# A nanobody against a DUF3347 helical surface

A lysine stands out on one face of a DUF3347 domain-containing protein from Flavobacteriaceae. It is the only positively charged residue in a mostly helical site made of small hydrophobic side chains, polar groups and a pair of glutamates.

The target sequence, possibly one domain of the protein: MKYKFFIPVFFVMLAFTACKNDTKNNTPETVEVDSADDITQNATKERSAKKEKVSFNDSKMEMVYRHYINLKDALVSTNTENASVAASELITAFNNAEAADTALKAAQNIVAANDIEEQRAAFVVVTTETENLLKDNVVSGTIYKQYCPMAFNNTGASWLSGSSDIMNPYFGDKMLRCGRIEAKIE

The starting nanobody: EVQLVESGGGLVQAGGSLRLSCAASGRTSGIVVMGWFRQAPGKERTFVARILLSDGITYYADSVKGRFTISRDNAKNTVYLQMNSLKPEDTAIYYCAARQLVSPSIIKDYWGQGTQVTVSS

The predicted pose of the binder on its target:
């Protein structure tokens, strides 16, 4: 009984050190979570941005996209267990799509991590590899490449979304609205 | 199923060294991480070290950094814990653990039976 609870602890240590060295300073870490003022209210806000259906020229790309979005959403919700499950499903989708070894390793590292911060760190690589797979395969709809400059001690990080609404996977509720649309994949 | 069997524990004087082994057997494909925990008498089990099987990255508890080294023999599904500069505080039962991706939606964790390490002053 106790030892089931320790499993998260087994994998919790230490994405922390790498983030420290990247601190740059023009943006306060607490950008007031101005986002915070919006977080609780925006949690009740229906997705006001339109979410368009995205279609692909290959069903393997559709599966990659679907499981990537599930993973992103789990990280938005700060749900370590759901992120692990979504990453495990994404590994299968990556294999079927013949993704690069780097993509597979990054998704495996999300499964191996029980700390949300380790999962978010590996998600950076998963995002890059997913973008590479999907960018020439969209038939209709829009994938938004979104960016938060404050992630990882103001190093910044991107993610992909089917919605223009900003739902930050690197901070979750701490800074839900931190970010902007940086590019579109069509 | 996966079974984990530890070996290499024993009695050693402070300042000495031991090397623990953990052999994984059974249906071992899909193991993504292996590592070590320890439990001192009357205490809760605590993390010691782990190694990611995808890229070989290692993590250590602060109390063992610089003294313990985790490594893996890829061909044998075996991980090792080299324990140097041992202290009486390192006295514990050492458990091997592994996490396996069994199928797209199923993740399982496994524990060995443990091996006793006793460091005398």
């Amino acid at each position: 009984m106790k030892y089931k609870f320790f499993i998260p602890v087994f994998f919790v240590m230490l994405a922390f050190t790498a983030c420290k060295n990247d601190t740059k300073n023009n943006t306060p870490e607490t950008v007031e979570v101005d986002s915070a003022d919006d977080i609780t209210q925006n949690a009740t806000k229906e997705r006001s941005a339109k979410k368009e259906k995205v279609s692909f020229n290959d069903s393997k790309m559709e599966m990659v996209y679907r499981h990537y979005i599930n993973l992103k959403d789990a990280l938005v919700s700060t749900n370590t267990e759901n992120a692990s499950v979504a990453a495990s499903e994404l590994i299968t989708a990556f294999n079927n799509a013949e993704a690069a070894d780097t993509a597979l390793k990054a998704a495996q590292n999300i499964v191996a991590a029980n700390d949300i911060e380790e999962q978010r760190a590996a998600f950076v690589v998963v995002t890059t590899e997913t973008e590479n797979l999907l960018k020439d395969n969209v038939v209709s709809g829009t994938i938004y490449k979104q960016y938060c400059p404050m992630a990882f001690n103001n190093t910044g990080a991107s993610w992909l979304s089917g919605s223009s609404d900003i739902m930050n996977p690197y901070f979750g509720d701490k800074m839900l609205r931190c970010g902007r649309i940086e590019a579109k994949i069509e | 199923e996966v079974q984990l069997v530890e070996s290499g524990g024993g009695l050693v004087q402070a300042g000495g060294s031991l090397r623990l082994s953990c052999a994984a057997s059974g249906r071992t494909s899909g193991i993504v991480v292996m590592g070590w925990f320890r439990q001192a008498p009357g205490k809760e089990r605590t993390f010691v070290a782990r190694i990611l099987l995808s890229d070989g990255i290692t993590y250590y508890a602060d109390s063992v950094k610089g003294r313990f080294t985790i490594s893996r023999d890829n061909a044998k599904n075996t991980v090792y814990l080299q324990m140097n500069s041992l202290k009486p505080e390192d006295t514990a039962i050492y458990y091997c653990a592994a996490r396996q991706l069994v199928s797209p939606s199923i993740i399982k964790d496994y524990w060995g039976q443990g091996t006793q390490v006793t460091v005398s002053s």

Residues are numbered sequentially along each chain, without an antibody numbering scheme. All structures and rankings here were computed, and none was checked by experiment. Each design was built on the best so far, called the reference. The first reference was the starting nanobody, which could not be placed reliably on the target.

## CDR3 and CDR2 along the helices

Serine in place of the nanobody's Ile107, in CDR3, ranked worse. Neither version settled into a dependable binding mode, so contacts could not explain the difference.

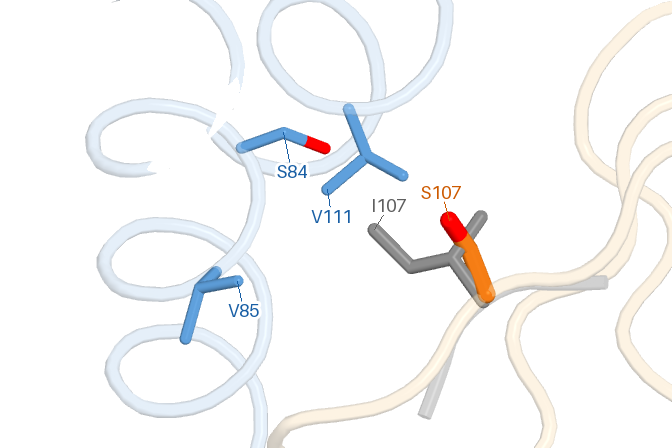
Serine in place of Ile107 near target Ser84, Val85 and Val111, with the old side chain gray, the new one orange and target residues blue. Only one of the repeated predictions is pictured each time, with dashes for its possible hydrogen bonds; the text follows the consensus of the predictions, so the two can differ.

The next design put threonine in place of Arg50 in CDR2 and isoleucine in place of Leu101 in CDR3, and it ranked better. A credible complex emerged, with Thr50 hydrogen-bonded to target Asn114 and Ile101 resting against target Ser88 and Val111. Neither substitution could be credited alone, and both entered the reference.

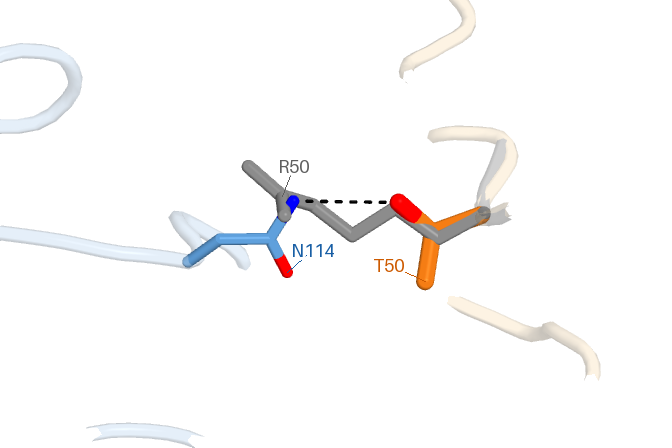
Threonine in place of Arg50 beside target Asn114, with the old binder laid onto the new pose.

Arginine in place of Thr50, together with asparagine in place of Ser54 in CDR2, was predicted to be helpful. The nanobody repositioned, and the restored arginine lay against target Asn114 and formed a salt bridge with Glu118, something threonine cannot do. Position 54 traded a hydrogen bond to target Asn109 for one to Gln108, and also touched Lys105. This design became the reference, keeping Ile101 and showing that Thr50 was not required.

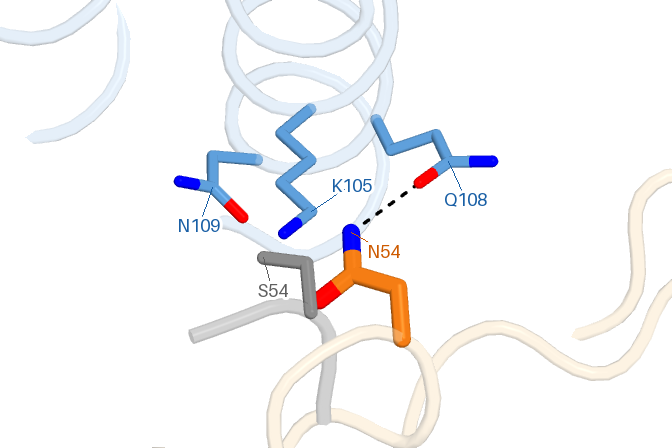
Asparagine in place of Ser54, with target Lys105, Gln108 and Asn109.

With aspartate in place of Ala97 and isoleucine in place of Ser105, both in CDR3, the predicted effect was negative. Position 97 had no consistent target partner either way, and position 105 stayed against target Glu89 as the binder moved. A charge at the loop's base may have disturbed it, or isoleucine may have suited its acidic neighbor poorly. Both were dropped.

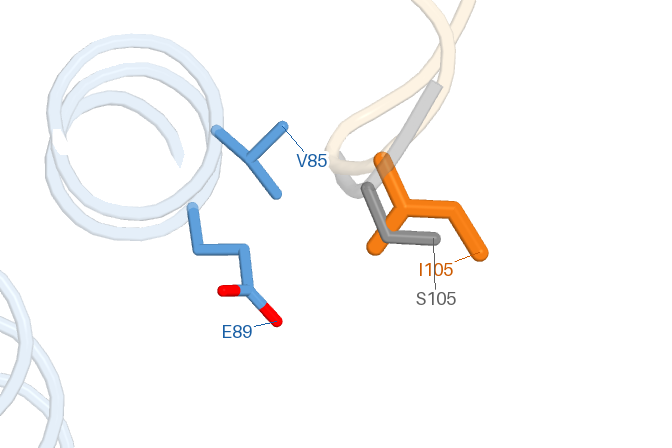
Isoleucine in place of the binder's Ser105, near target Val85 and Glu89.

Threonine in place of Ser103 in CDR3 left the ranking about level. Both side chains only grazed target Ser88, so the extra methyl group apparently had little to do. The reference kept serine.

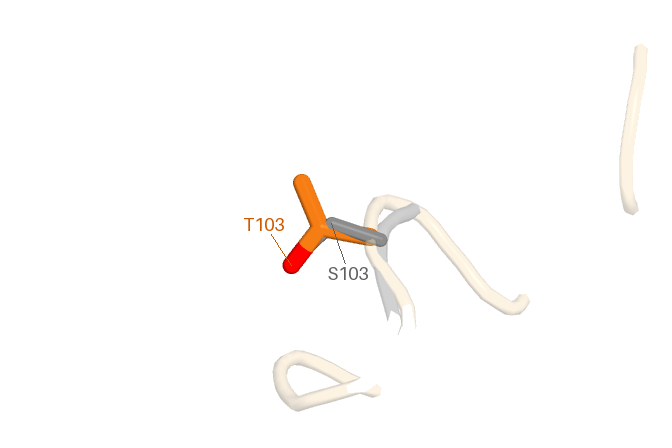
Threonine in place of Ser103, with no target residue close enough to draw.

Alanine in place of Asp55 in CDR2 was predicted to be harmful. The binding orientation changed, although neither residue held a lasting target contact. Aspartate, which was retained, may have supported the loop's shape or offered a longer-range attraction to target Lys105.

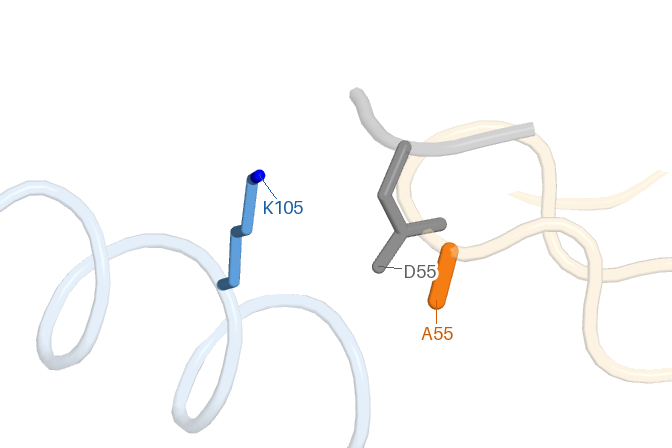
Alanine in place of Asp55, near target Lys105.

## Around target Val111

Leucine in place of Val32 in CDR1 ranked better. Valine had touched target Ala112, whereas the longer leucine reached Gln108 and Val111, plausibly making a snugger hydrophobic fit. As the complex adjusted, the binder's Arg50 moved its packing from Asn114 to Ala112, and its Ile107 lost touch with Val111. Leu32 joined the reference.

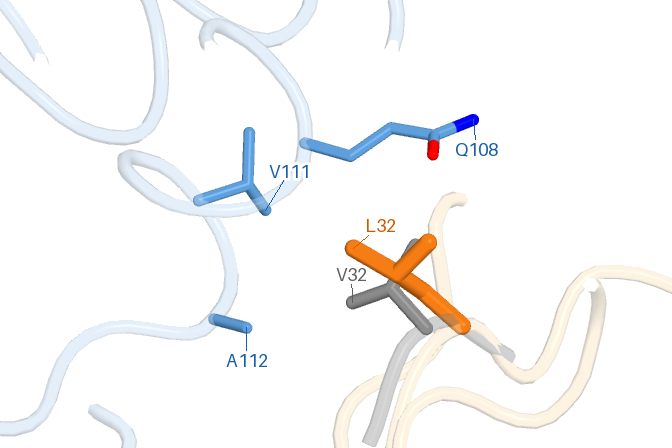
Leucine in place of Val32, with target Gln108, Val111 and Ala112.

A design with valine in place of Ile101 and serine in place of Asp109, both in CDR3, ranked worse. Isoleucine had sat against target Val111, but the shorter valine merely brushed it and Ser88. The binder's position 109 stayed out of regular contact. The nanobody shifted, its Arg99 gaining a hydrogen bond to the backbone of target Ala113 and its Pro104 losing a backbone bond to Glu89. Looser packing was a plausible cause, though the pair was not separated, and neither was kept.

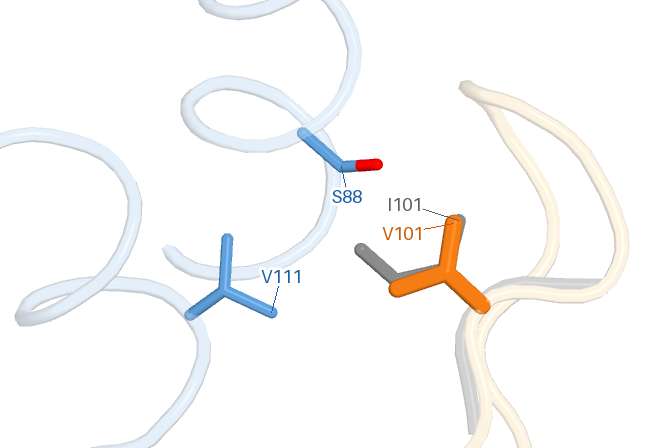
Valine in place of Ile101 near target Ser88 and Val111, with the old binder laid onto the new pose.

## The CDR2 side of the interface

Phenylalanine in place of Tyr59 in CDR2 was predicted to be harmless. Removing the hydroxyl removed a hydrogen bond to target Asn109, which suggested that this bond contributed little. With nothing gained, tyrosine stayed.

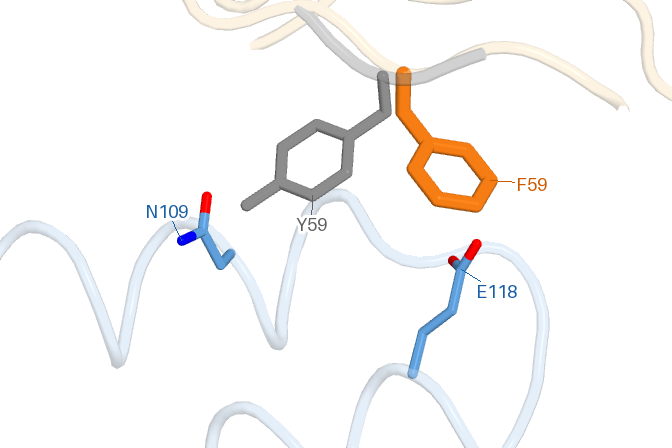
Phenylalanine in place of Tyr59, with target Asn109 and Glu118.

For aspartate in place of Ile57 in CDR2, the predicted effect was positive. Isoleucine had found no regular partner, while aspartate nestled against target Lys105 and formed a salt bridge with it. Exchanging an idle hydrophobic group for a complementary charge was the likely benefit, and Asp57 was carried forward.

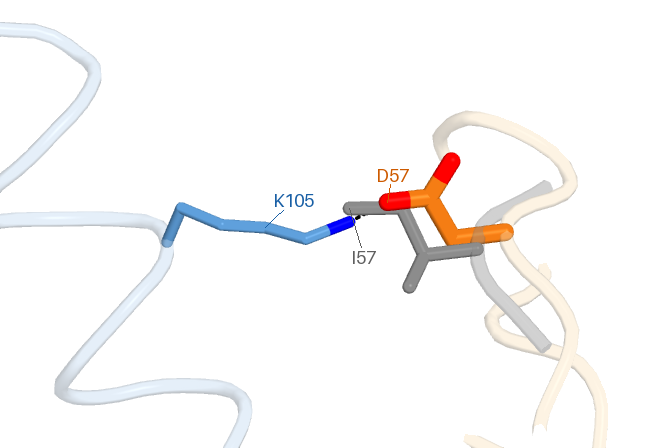
Aspartate in place of Ile57, beside target Lys105.

Lysine in place of Arg50, combined with valine in place of Asp109, ranked below the reference. Lysine kept the salt bridge to target Glu118, but exchanged arginine's packing against Ala112 and hydrogen bond to Asn114 for a bond to the Ala112 backbone. Val109 found no stable partner. In the altered complex, the binder's Leu32 and Arg99 met Ala112 and its Ile107 met Val111, while Asp57 stopped leaning on Lys105 and Arg99 on Val111. Arginine's broad guanidinium group may bridge this spot better, but the valine could also have been responsible. Both were discarded.

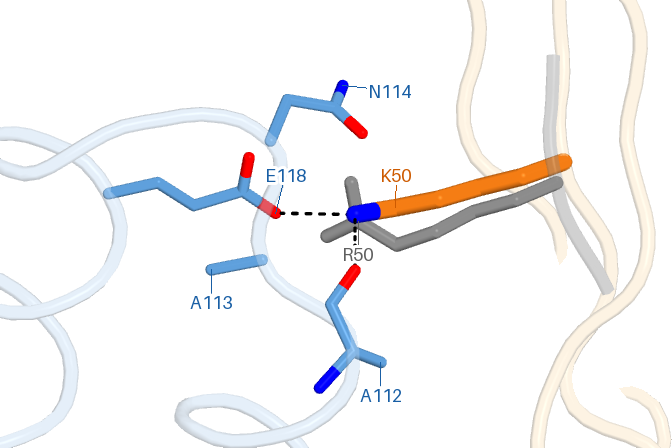
Lysine in place of Arg50, with target Ala112, Ala113, Asn114 and Glu118.

## CDR1 and CDR3 against the target

Isoleucine in place of Val33 in CDR1 was predicted to be harmful. Both residues contacted target Ala112, but the binder's Ile101 lost its hold on Val111. The added bulk may have nudged the neighboring packing apart, and valine remained.

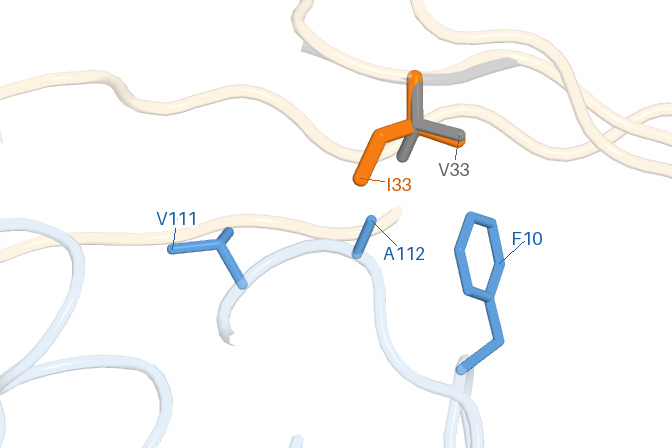
Isoleucine in place of Val33 near target Val111 and Ala112, with the old binder laid onto the new pose.

Glycine in place of Pro104 and leucine in place of Ser105, in CDR3, ranked far worse. Proline had fitted against target Glu89 and Thr92 while its backbone hydrogen-bonded to Ser88 and Glu89. Glycine kept only the Ser88 bond, and Leu105 lay against Glu89 as serine had. The binder's Ile101 picked up Ser88, but its Arg99 lost a hydrogen bond to Ser84. Losing proline's ring and rigidity could explain the drop, although leucine may have shared the blame. The reference stood.

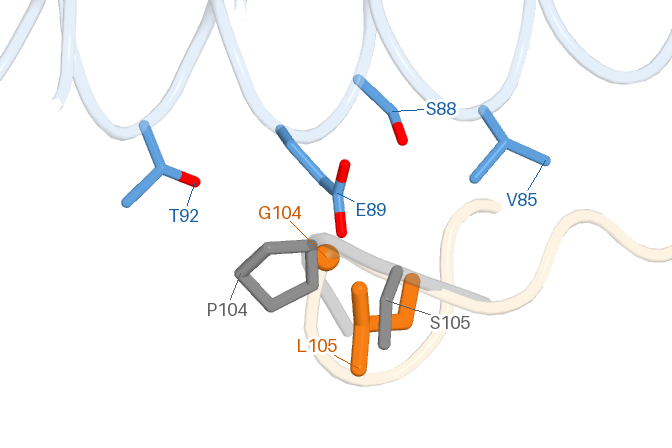
Glycine in place of Pro104 and leucine in place of Ser105, with target Val85, Ser88, Glu89 and Thr92.

Threonine in place of Ile107 had a strongly negative predicted effect. Isoleucine had covered target Ser84, Val85 and Ser88, and without it no reliable complex formed in the model. Serine had also fared worse here, suggesting that a small polar residue could not replace this hydrophobic surface. Ile107 stayed.

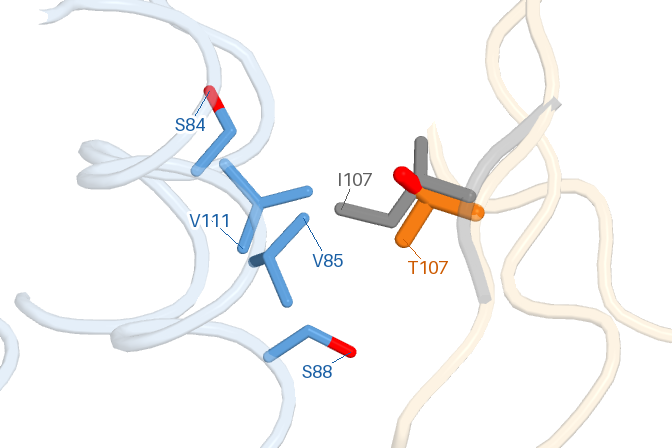
Threonine in place of Ile107 near target Ser84, Val85, Ser88 and Val111, with the variant laid onto the earlier pose.

## Between target Ser84 and Lys105

Histidine in place of Leu52 in CDR2, with lysine in place of Arg99 in CDR3, ranked worse. Leucine had lightly skimmed target Lys105, Asn109 and Ala112, and histidine settled against Ala112. Lys99 still touched target Val111 but lacked arginine's hydrogen bonds to Ser84 and the Val111 backbone, a possible source of the decline. The binder's Leu32 gained contact with Ala112, while Arg50 lost its packing there and Asp57 its packing against Lys105. Neither substitution was adopted.

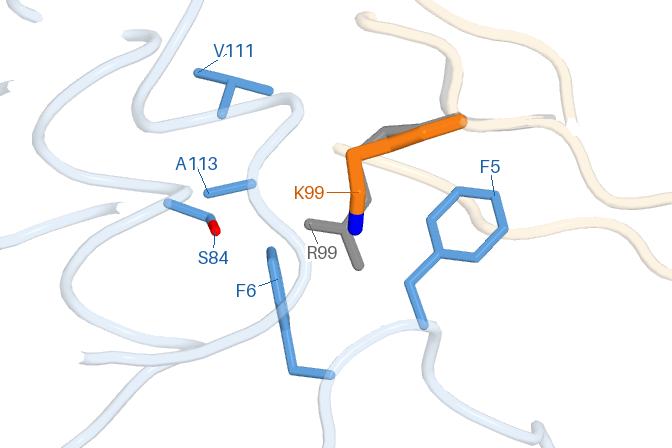
Lysine in place of Arg99, with target Ser84, Val111 and Ala113.

On its own, aspartate in place of Leu52 was predicted to be very harmful and was rejected. It made a salt bridge with target Lys105, yet the binder's Arg99 lost its bond to Ser84. Position 52 may be too sheltered for a polar group, which would also fit the histidine result. Another acid could also have crowded the nearby Asp55 and Asp57.

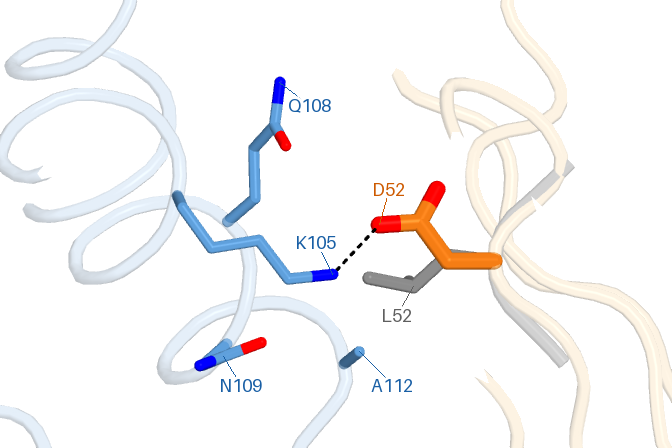
Aspartate in place of Leu52, with target Lys105, Gln108, Asn109 and Ala112.

Tyrosine in place of Leu32 and tryptophan in place of Arg99 together ranked far below the reference. The nanobody could no longer be positioned with confidence. Both original residues had lain against target Val111, so the large rings may have overfilled that space, and tryptophan could hardly reproduce arginine's hydrogen bonding. Leucine and arginine were retained.

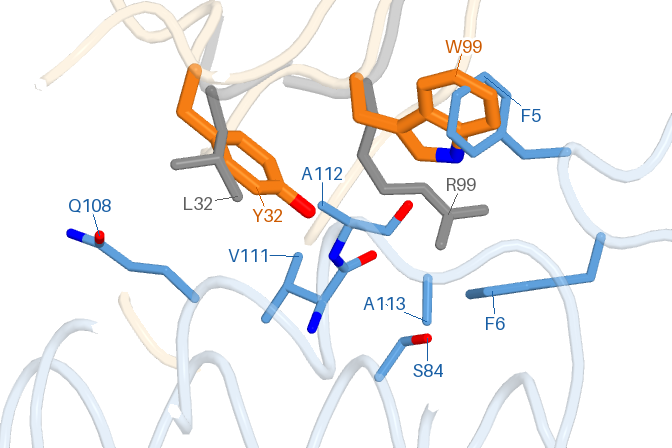
Tyrosine in place of Leu32 and tryptophan in place of Arg99 near target Ser84, Gln108 and Val111, with the variant laid onto the earlier pose.

Histidine in place of Tyr59 made little difference to the ranking. The hydrogen bond to target Asn109 disappeared, as did the one from the binder's Arg50 to Asn114. Like phenylalanine, histidine suggested that position 59 was tolerant, and the reference was unchanged.

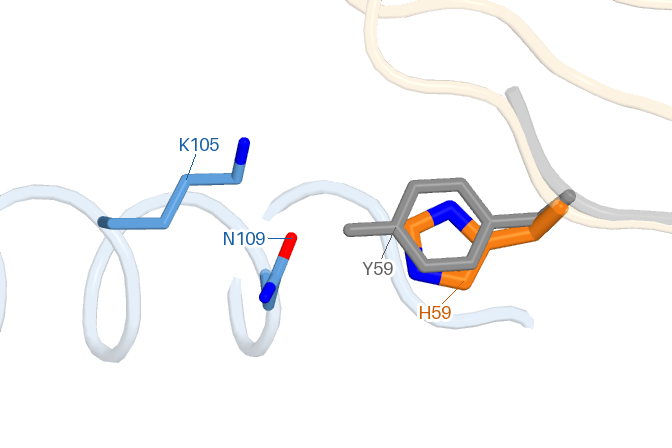
Histidine in place of Tyr59, with target Lys105 and Asn109.

## The assembled interface

The best design was the reference established by Asp57. It carried Leu32, Asn54, Asp57 and Ile101, had a confidently predicted interface, and ranked far better than the start.

Its sequence: EVQLVESGGGLVQAGGSLRLSCAASGRTSGILVMGWFRQAPGKERTFVARILLNDGDTYYADSVKGRFTISRDNAKNTVYLQMNSLKPEDTAIYYCAARQIVSPSIIKDYWGQGTQVTVSS

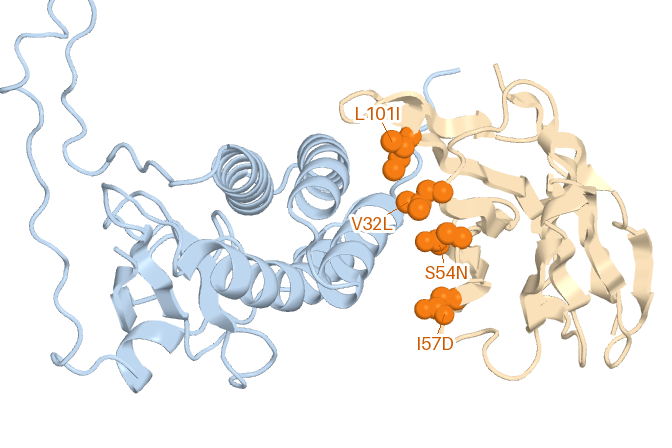
The final complex, with the target pale blue, the binder pale orange and side chains that differ from the start as orange spheres.

## What this target wants

The predictions favored well-fitted aliphatic side chains: the binder's Leu32 and Ile101 against target Val111, Val33 against Ala112, and Ile107 across Ser84, Val85 and Ser88. In the final model, Pro104 held CDR3 against target Glu89 and Thr92, and framework Phe37 and Phe47 flanked target Asn114.

Around that packing, they favored precisely placed polar groups. The binder's Arg50 linked target Asn114 and Glu118, Arg99 linked Ser84 and the Val111 backbone, and Asn54 bonded to Gln108. Asp55 and Asp57 both ended up in salt bridges with target Lys105. Binder positions 59 and 103 tolerated the conservative changes tried.

The predictions argued against small polar residues at binder position 107, extra bulk at 33, removing the acid at 55, and adding one at 52, even though it reached the lysine. Less certainly, because these came in pairs, they disfavored replacing either interface arginine with lysine, losing Pro104, shortening Ile101, large hydrophobic residues at 105, and aromatic rings at 32 and 99.